Engineer: The target is a Kelch repeat-containing protein from flowering plants, possibly just one domain: MFRKCIYLFVQVQYGDVYMLDEGNKWKQLPPMPLPNSHIEFAWVLVNNSIIVVGGTTMKHPITKKMILVGDVFRFNLDSLRWSVIGRMPFRIKTTLAAFWNGWLYFTSGQRDRGPHDPSPRKVVGSIYRTKLSLT

The starting design is an 80-residue minibinder: GILKSIIYLFKLIFKNNKNSPYSKEIKKKIEKLKKLIKKGMFDSPEGREILQDIFKLLIKLIEDNNIKIEYEEPKKKKKQ

Structure prediction before any mutation:
């Protein structure tokens, strides 16, 4: 049974996930639903779930450009399962996430070029927030 | 990256919030984070904790001053 996550590391291939627990032991978690990276600060621990915002899932096989996602992922530490619980209005990598007073906030990072181009273009300079159901 | 964005947001907000206790604490934590970065400890549990503290203090400062922030809700139903 996994308890309090104090740091999260996601290996790029297969989305393999490693959690540092409060006893300073690394534990492997089930992989994310898709390969992912650039999420070092893009996560929070809320109600015994790890919530992850966005990331880079792959590089395009021809253009070699990063392919970003805008999913909000949840890992339930009780059930040991990943799920997708939301979508951001844009895809993003390398964001900073925090959870405060019922809201998920994020800032910084690079967003996509729009709905039809998942590659990174623009640095996010604003603070965004959303309310997510975690039940 | 993230630190530059945080410092930029703090400077933008600070002009009107010099007397807030959150502003003083944010400055203190930014300096602590800079010291960690010099030690190569930015990507660490300690670095993350300080970034979390700074971001939450910024959020509190924004709320105390009613500064407009962009809110993210599903926006697929725009009026035509």
């Amino acid at each position: 049974m996994f308890r309090k996550c104090i740091y999260l590391f996601v290996q790029v291939q297969y989305g393999d996930v490693y959690m540092l627990d409060e006893g300073n032991k690394w534990k492997q978690l089930p992989p994310m639903p898709l390969p992912n990276s650039h999420i070092e600060f893009a996560w929070v621990l809320v109600n015994n779930s790890i919530i992850v915002v966005g990331g880079t899932t792959m590089k395009h096989p021809i253009t070699k450009k990063m392919i970003l996602v805008g999913d909000v992922f949840r890992f339930n530490l009780d059930s040991l399962r990943w799920s997708v619980i939301g979508r951001m209005p844009f895809r993003i990598k390398t964001t900073l996430a925090a959870f405060w007073n019922g809201w998920l906030y994020f800032t910084s990072g690079q967003r996509d070029r729009g709905p039809h181009d998942p590659s990174p273009r623009k640095v996010v300079g604003s603070i965004y927030r959303t309310k997510l159901s975690l039940t | 990256g993230i630190l530059k964005s945080i410092i930029y947001l703090f400077k933008l907000i600070f002009k009107n919030n010099k007397n807030s206790p959150y502003s003083k604490e944010i400055k203190k934590k930014i300096e602590k984070l800079k010291k960690l970065i010099k030690k190569g400890m930015f990507d660490s549990p300690e670095g993350r904790e300080i970034l979390q503290d700074i971001f939450k203090l910024l959020i509190k400062l924004i709320e105390d001053n009613n500064i407009k922030i962009e809110y993210e809700e599903p926006k697929k139903k725009k009026k035509q």

What does the site look like?

Analyst: It is a largely hydrophobic surface of strands and loops. The binder's third helix runs from target Tyr7 and Phe41 across Leu96 to Trp100 and Tyr105. Its first helix lies by target Leu96 and Ser108, and its tail follows target Ile127 to Arg129. Every gain, loss or neutral effect described here is a computational estimate, as is every structure; none is measured.

Engineer: With that design as the template, what do Phe42Tyr, Pro45Val and Gln52Ile do?

Analyst: Predicted binding is reduced. The first two keep their partners, target Phe41 and Tyr7. In the third helix, Ile52 touches target Leu96 but cannot make glutamine's hydrogen bond to the Ala97 backbone, which may contribute to the decline.

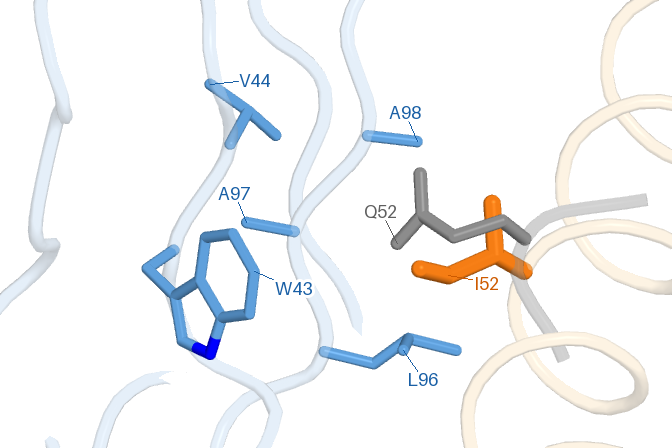
Gln52Ile, old side chain gray and new orange, with target residues including Leu96, Ala97 and Ala98 in blue. Dashes in these pictures mark polar contacts in a single prediction; the text goes by what most predictions agree on, which may be fewer bonds.

Engineer: What about Phe55Gln with Lys56Gln?

Analyst: The predicted effect is strongly negative. In the template's third helix, Phe55 covers target Leu96 to Ala98, Tyr105 to Thr107 and Ile127, while Lys56 rests on Trp100. The mutant cannot be placed reliably, but glutamine is plausibly a poor substitute for a ring on that hydrophobic patch.

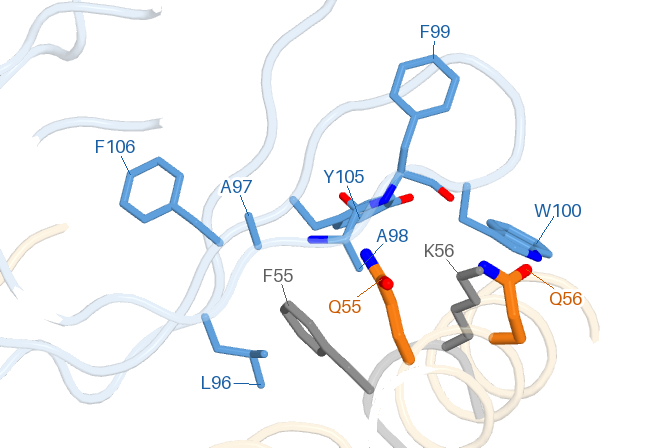
Phe55Gln and Lys56Gln, overlaid on the template's pose, near target Leu96, Trp100 and Tyr105.

Engineer: And Ser5Leu with Gln52Tyr?

Analyst: The pair is predicted to be harmful. Both new side chains touch the target, but the first helix loses its hydrogen bond to target Ser108, and position 52 its bond to the Ala97 backbone. Added bulk apparently does not compensate.

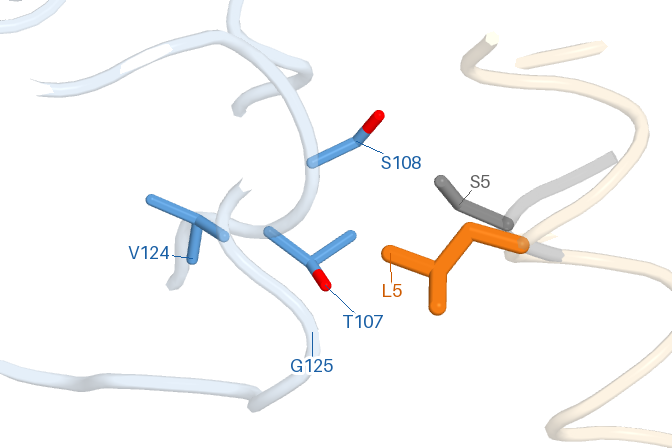
Ser5Leu beside target Ser108 and Gly125.

Engineer: How do Ile2Val and Phe55Tyr fare?

Analyst: They reduce predicted binding. Val2 still meets target Phe41 and Leu96. Tyr55 gains hydrogen bonds to the target backbone at Phe106 and Thr107 but leaves Ile127. Burying its hydroxyl may cost more than those bonds return.

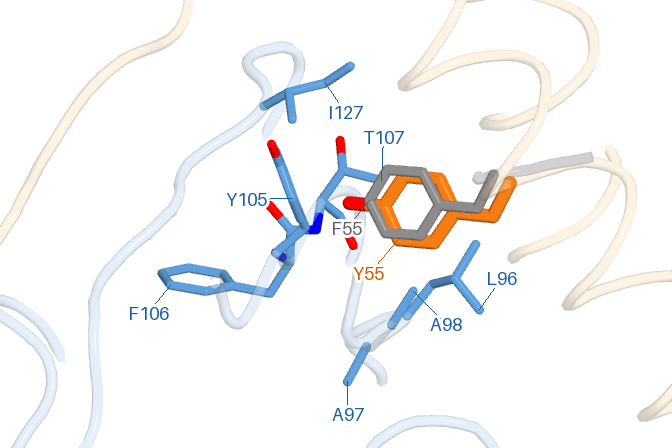
Phe55Tyr among target Phe106, Thr107 and Ile127.

Engineer: Suppose Phe55Tyr comes with Gln52Phe and Lys60Phe.

Analyst: Predicted binding is greatly reduced, and no trustworthy pose emerges. Phe52 cannot supply glutamine's hydrogen bond, and Phe60 replaces a lysine that lay against target Trp100, but the blame cannot be apportioned.

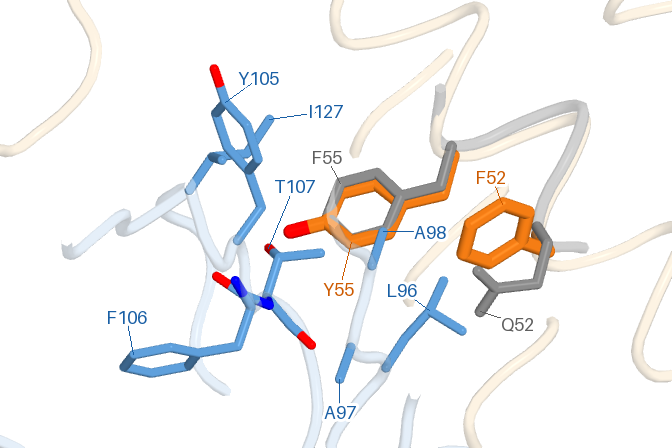
Phe55Tyr and Gln52Phe with target Leu96, Ala97 and Ala98.

Engineer: What happens with Arg48Ala, Ile62Val and Tyr71Leu?

Analyst: These are predicted to be very harmful. In the third helix, Ala48 loses arginine's packing against target Trp43 and the hydrogen bond to its backbone, probably through lack of reach. Binder Gln52 also loses its bond, and Leu71 in the tail leaves target Arg129. Position 62 only grazes the target either way.

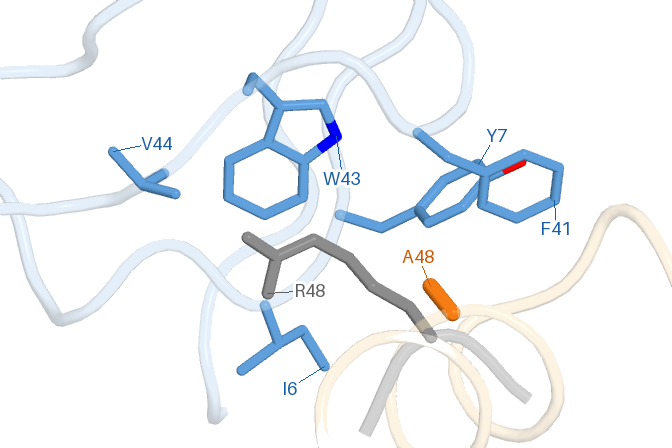
Arg48Ala near target Tyr7, Phe41 and Trp43.

Engineer: And Arg48Lys, Glu70Gln and Glu72Asp?

Analyst: The predicted effect is negative. Lys48 stays against target Phe41 and Trp43 but loses Tyr7 and the hydrogen bond. Both tail residues lose their backbone pairing with target Ile127 and Arg129, so a loosened tail may be part of the cause.

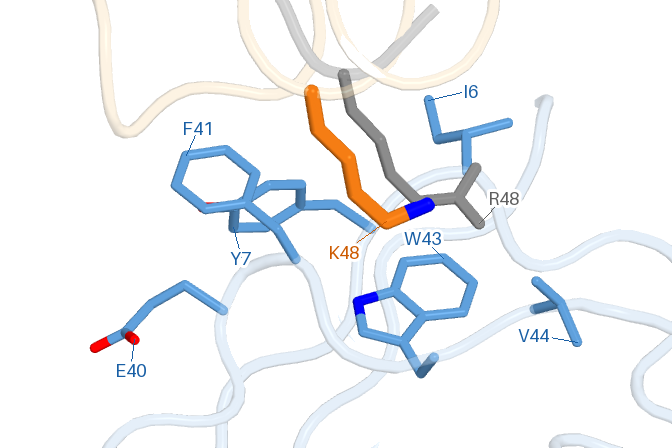
Arg48Lys facing target Tyr7, Phe41 and Trp43.

Engineer: What of Gln52Met, Phe55Ala and Tyr71Ile?

Analyst: Predicted binding is sharply reduced, with no dependable placement. The rings that met the target's Leu96 patch and Arg129 are gone, as is the amide that bonded to Ala97. Any of these losses could matter.

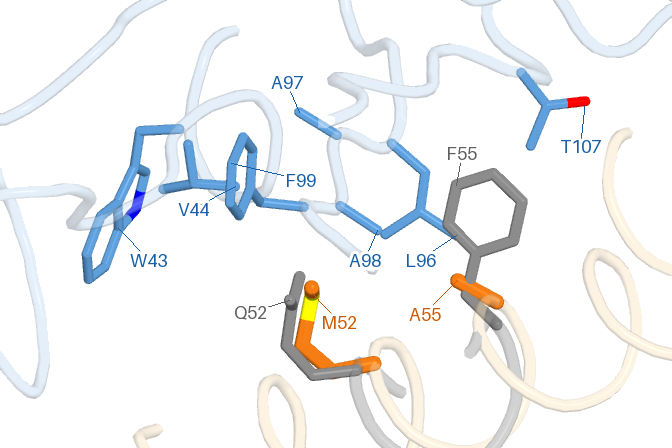
Phe55Ala and Gln52Met by target Trp43, Leu96 and Ala97.

Engineer: How about Leu9Phe and Leu51Gln?

Analyst: They are predicted to be severely harmful. The template's Leu9 sits on target Thr107 and Ile127, and its Leu51 on Phe41 and Leu96. The mutant's pose is uncertain, so an ill-fitting ring or a polar group on a greasy surface is only conjecture.

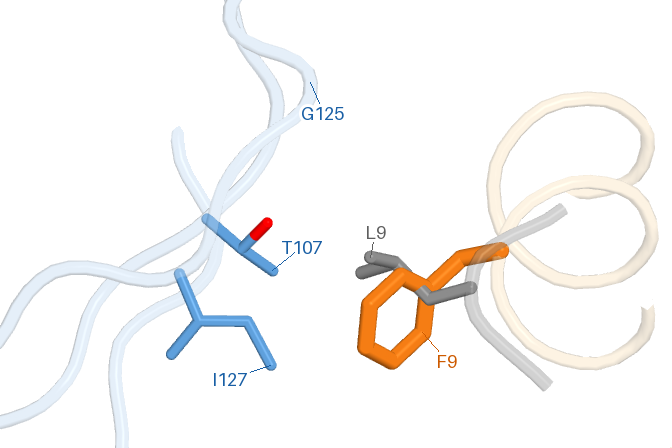
Leu9Phe, superimposed on the template's pose, with target Thr107, Gly125 and Ile127.

Engineer: And Leu9Lys with Asp43Pro?

Analyst: Predicted binding is essentially unchanged, so the template stays. Lys9 keeps leucine's partners and hydrogen-bonds to the target's Gly125 backbone; its flexible carbon chain may stand in for leucine. In the loop before the third helix, Pro43 settles against target Glu40 and Phe41, where aspartate made little contact.

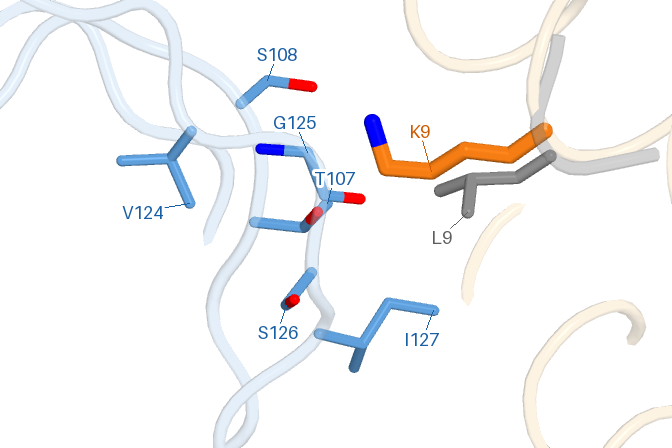
Leu9Lys alongside target Thr107, Gly125 and Ile127.

Engineer: What do Ser44Ile, Phe55Trp and Ile59Tyr give?

Analyst: They are predicted to be harmless, but are not kept. Trp55 covers most of phenylalanine's patch and bonds to the target's Ala97 backbone, Tyr59 stays on target Trp100 and Tyr105, and position 44 remains peripheral. The binder shifts, perhaps to fit the rings, and its Ser5 trades target Ser108 for Thr94.

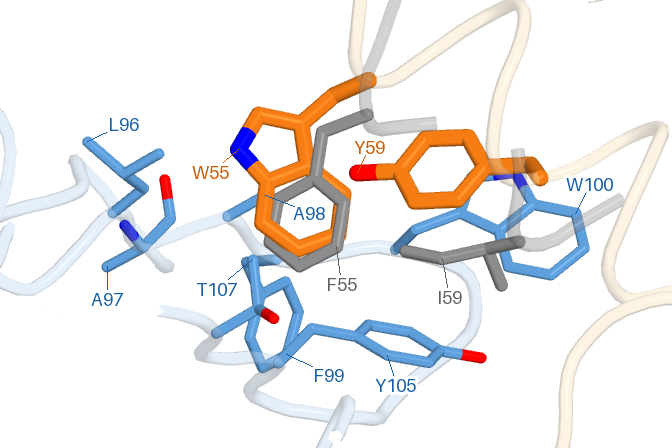
Phe55Trp and Ile59Tyr with target Ala97, Trp100 and Tyr105.

Engineer: What about Asp43Tyr, Glu70Asn and Glu72Leu?

Analyst: Predicted binding is improved, and this mutant becomes the template. Tyr43 lies against target Glu40 and Phe41, and Asn70 pairs its backbone with target Arg129 as well as Ile127. Leu72 keeps glutamate's contacts and reaches target Phe90 and Phe106, whose rings should suit a nonpolar side chain better than a charged one. No single replacement can be credited, though.

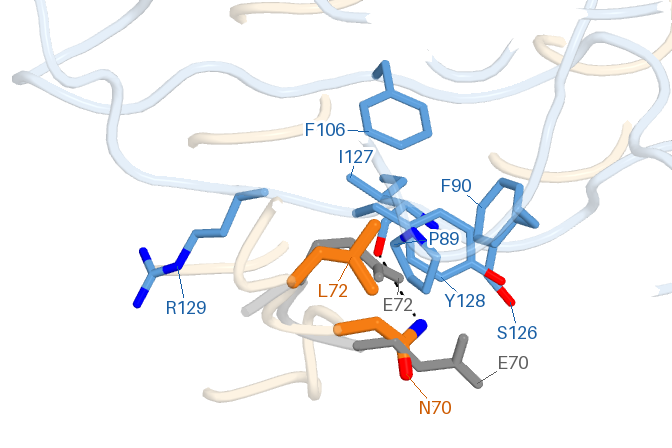
Glu72Leu and Glu70Asn near target Phe90, Phe106 and Ile127 to Arg129.

Engineer: On that template, how do Tyr43Lys, Lys56His and Gln80Val fare?

Analyst: The predicted effect is about neutral, and none is carried forward. Lys43 forms a salt bridge with target Glu40, and His56 bonds to the target's Phe99 backbone, while the binder's last residue leaves target Val84. The new polar contacts may merely replace interactions with water.

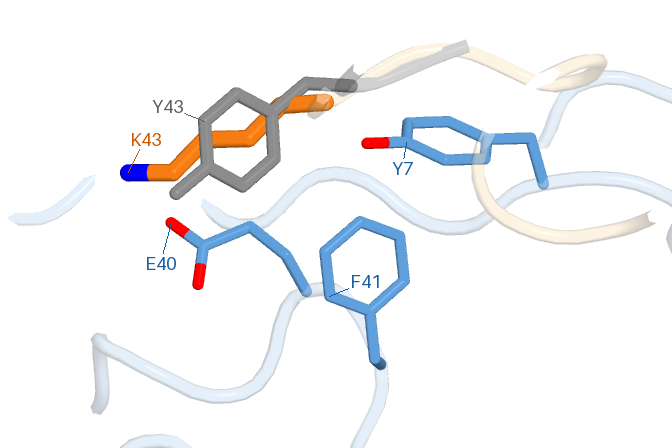
Tyr43Lys beside target Tyr7, Glu40 and Phe41.

Engineer: And Ser5Asp with Arg48Lys?

Analyst: This pair is predicted to be helpful, and both join the template. Asp5 keeps the hydrogen bond to target Ser108, and this time Lys48 keeps all of arginine's contacts, so their own partners do not explain the gain. It may arise nearby: binder Tyr8 now touches target Val124 and Gly125, and binder Gln52 bonds to the target's Trp43 backbone.

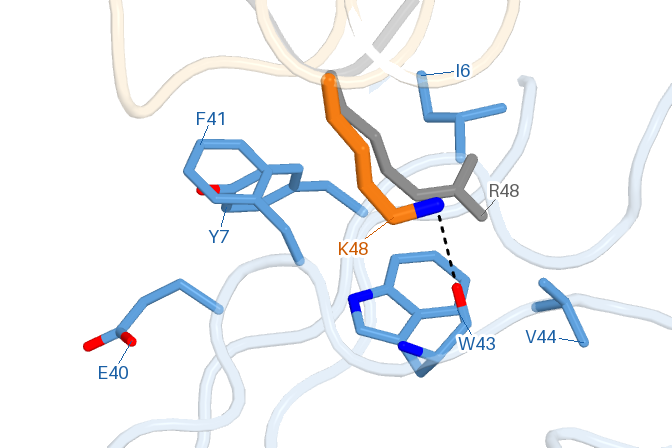
Arg48Lys among target Tyr7, Phe41 and Trp43.

Engineer: What do Ile30Leu and Ser44Thr do?

Analyst: They leave predicted binding practically unchanged, and the template stands. Position 30, in the second helix, has no stable target partner, and Thr44, like serine, only brushes target Tyr7.

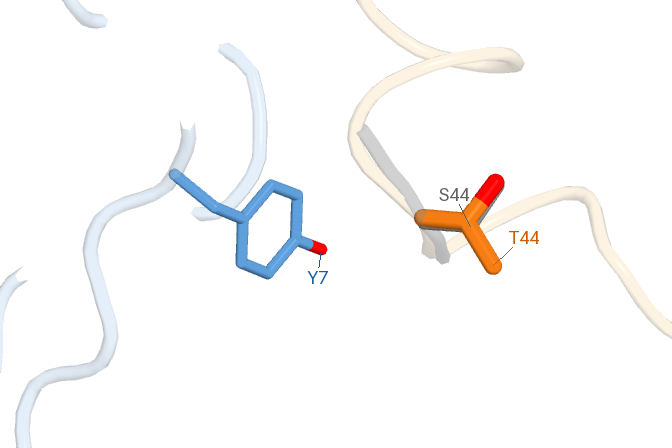
Ser44Thr next to target Tyr7.

Engineer: And Ser44Thr with Glu73Asn?

Analyst: This mutant is also predicted to be harmless and is not adopted. Thr44 again skims target Tyr7, and Asn73 in the tail just reaches target Arg87, where glutamate had no lasting contact. Both seem too marginal to matter.

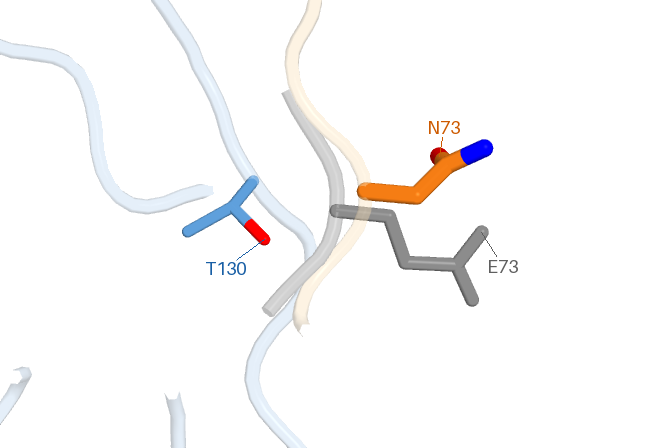
Glu73Asn with target Thr130.

Engineer: How about Asp5Ser, Pro45Val and Lys48Phe?

Analyst: Together they reduce predicted binding. Ser5 and Val45 keep their partners. Phe48 packs where lysine did but cannot hydrogen-bond to the target's Trp43 backbone, and the contacts recently gained by binder Tyr8 and Gln52 vanish. A donor at 48 may matter, though the reversion at 5 could too.

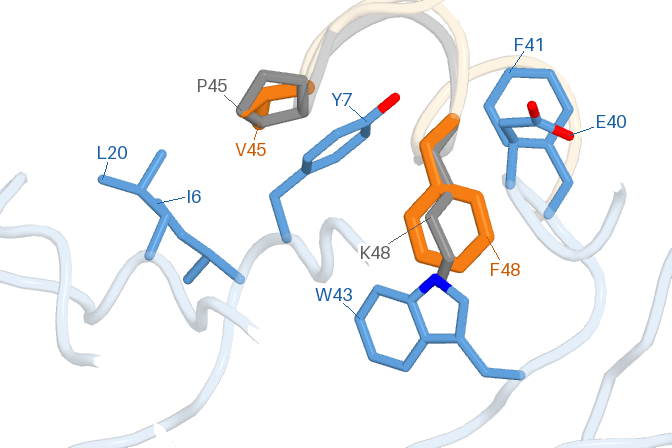
Lys48Phe and Pro45Val near target Tyr7, Phe41 and Trp43.

Engineer: What happens with Leu51Val, Phe55Asp and Tyr71Arg?

Analyst: The predicted effect is strongly negative. The binder adopts a different pose: Val51 moves to target Trp100 and Asn101, Asp55 forms a salt bridge with target Arg129, and Arg71 hardly meets the target. The hydrophobic patch probably disfavors a buried charge.

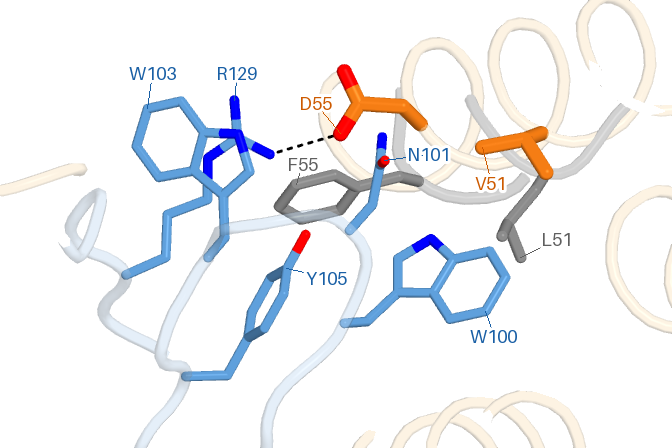
Phe55Asp and Leu51Val, with the old binder overlaid on the new pose, by target Trp100, Asn101 and Arg129.

Engineer: And Leu9Phe, Lys60Phe and Glu63Lys?

Analyst: Predicted binding is greatly reduced. Phe9 spreads onto target Ser108 and Ser126 while binder Tyr8 loses its contacts, and Phe60 stays on target Trp100. In the third helix, Lys63 gives up glutamate's packing against target Trp100, hydrogen bond to Tyr105 and salt bridge with Arg129. Charge reversal is a plausible cause, but each phenylalanine replacement also appeared in an earlier mutant that fared badly.

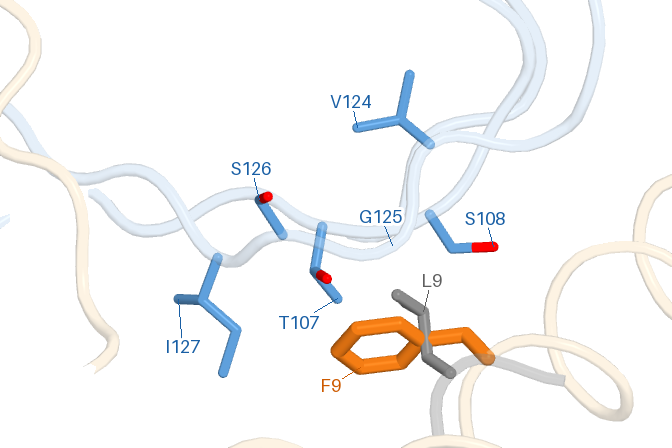
Leu9Phe, with the old binder superimposed on the new pose, near target Ser108, Gly125 and Ile127.

Engineer: Which design comes out best overall?

Analyst: The template carrying Ser5Asp, Asp43Tyr, Arg48Lys, Glu70Asn and Glu72Leu. Its predicted binding is improved over the start, and its interface is modelled with confidence.

Its sequence is: GILKDIIYLFKLIFKNNKNSPYSKEIKKKIEKLKKLIKKGMFYSPEGKEILQDIFKLLIKLIEDNNIKINYLEPKKKKKQ

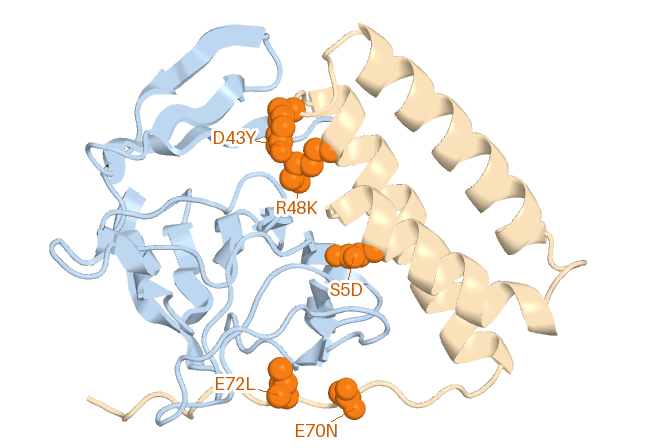
The whole final complex, target pale blue and binder pale orange, with side chains that differ from the start as orange spheres.

Engineer: So what does this target want from a binder?

Analyst: Replacements always came in groups, so individual preferences are inferences. The predictions favor a hydrophobic center on the third helix: Leu51, Ile59 and phenylalanine at 55, with tryptophan there tolerated, covering the target around Leu96 and Tyr105. Around it they favor polar anchors: lysine or arginine at 48 and glutamine at 52 for the target backbone at Trp43 and Ala97, and glutamate at 63 for target Tyr105 and Arg129.

On the first helix, they favor a small hydrogen-bonding residue at 5 for target Ser108, and leucine or lysine at 9. Loop position 43 accepts varied side chains. The favored tail pairs its backbone with target Ile127 and Arg129, keeps Tyr71 and offers Leu72 to target Phe90 and Phe106.

They argue against small, polar or charged residues at 55, losing the hydrogen bonds at 48 and 52, a positive charge at 63, and phenylalanine at 9 or 60. Extra bulk or a new hydrogen bond does not by itself assure better predicted binding.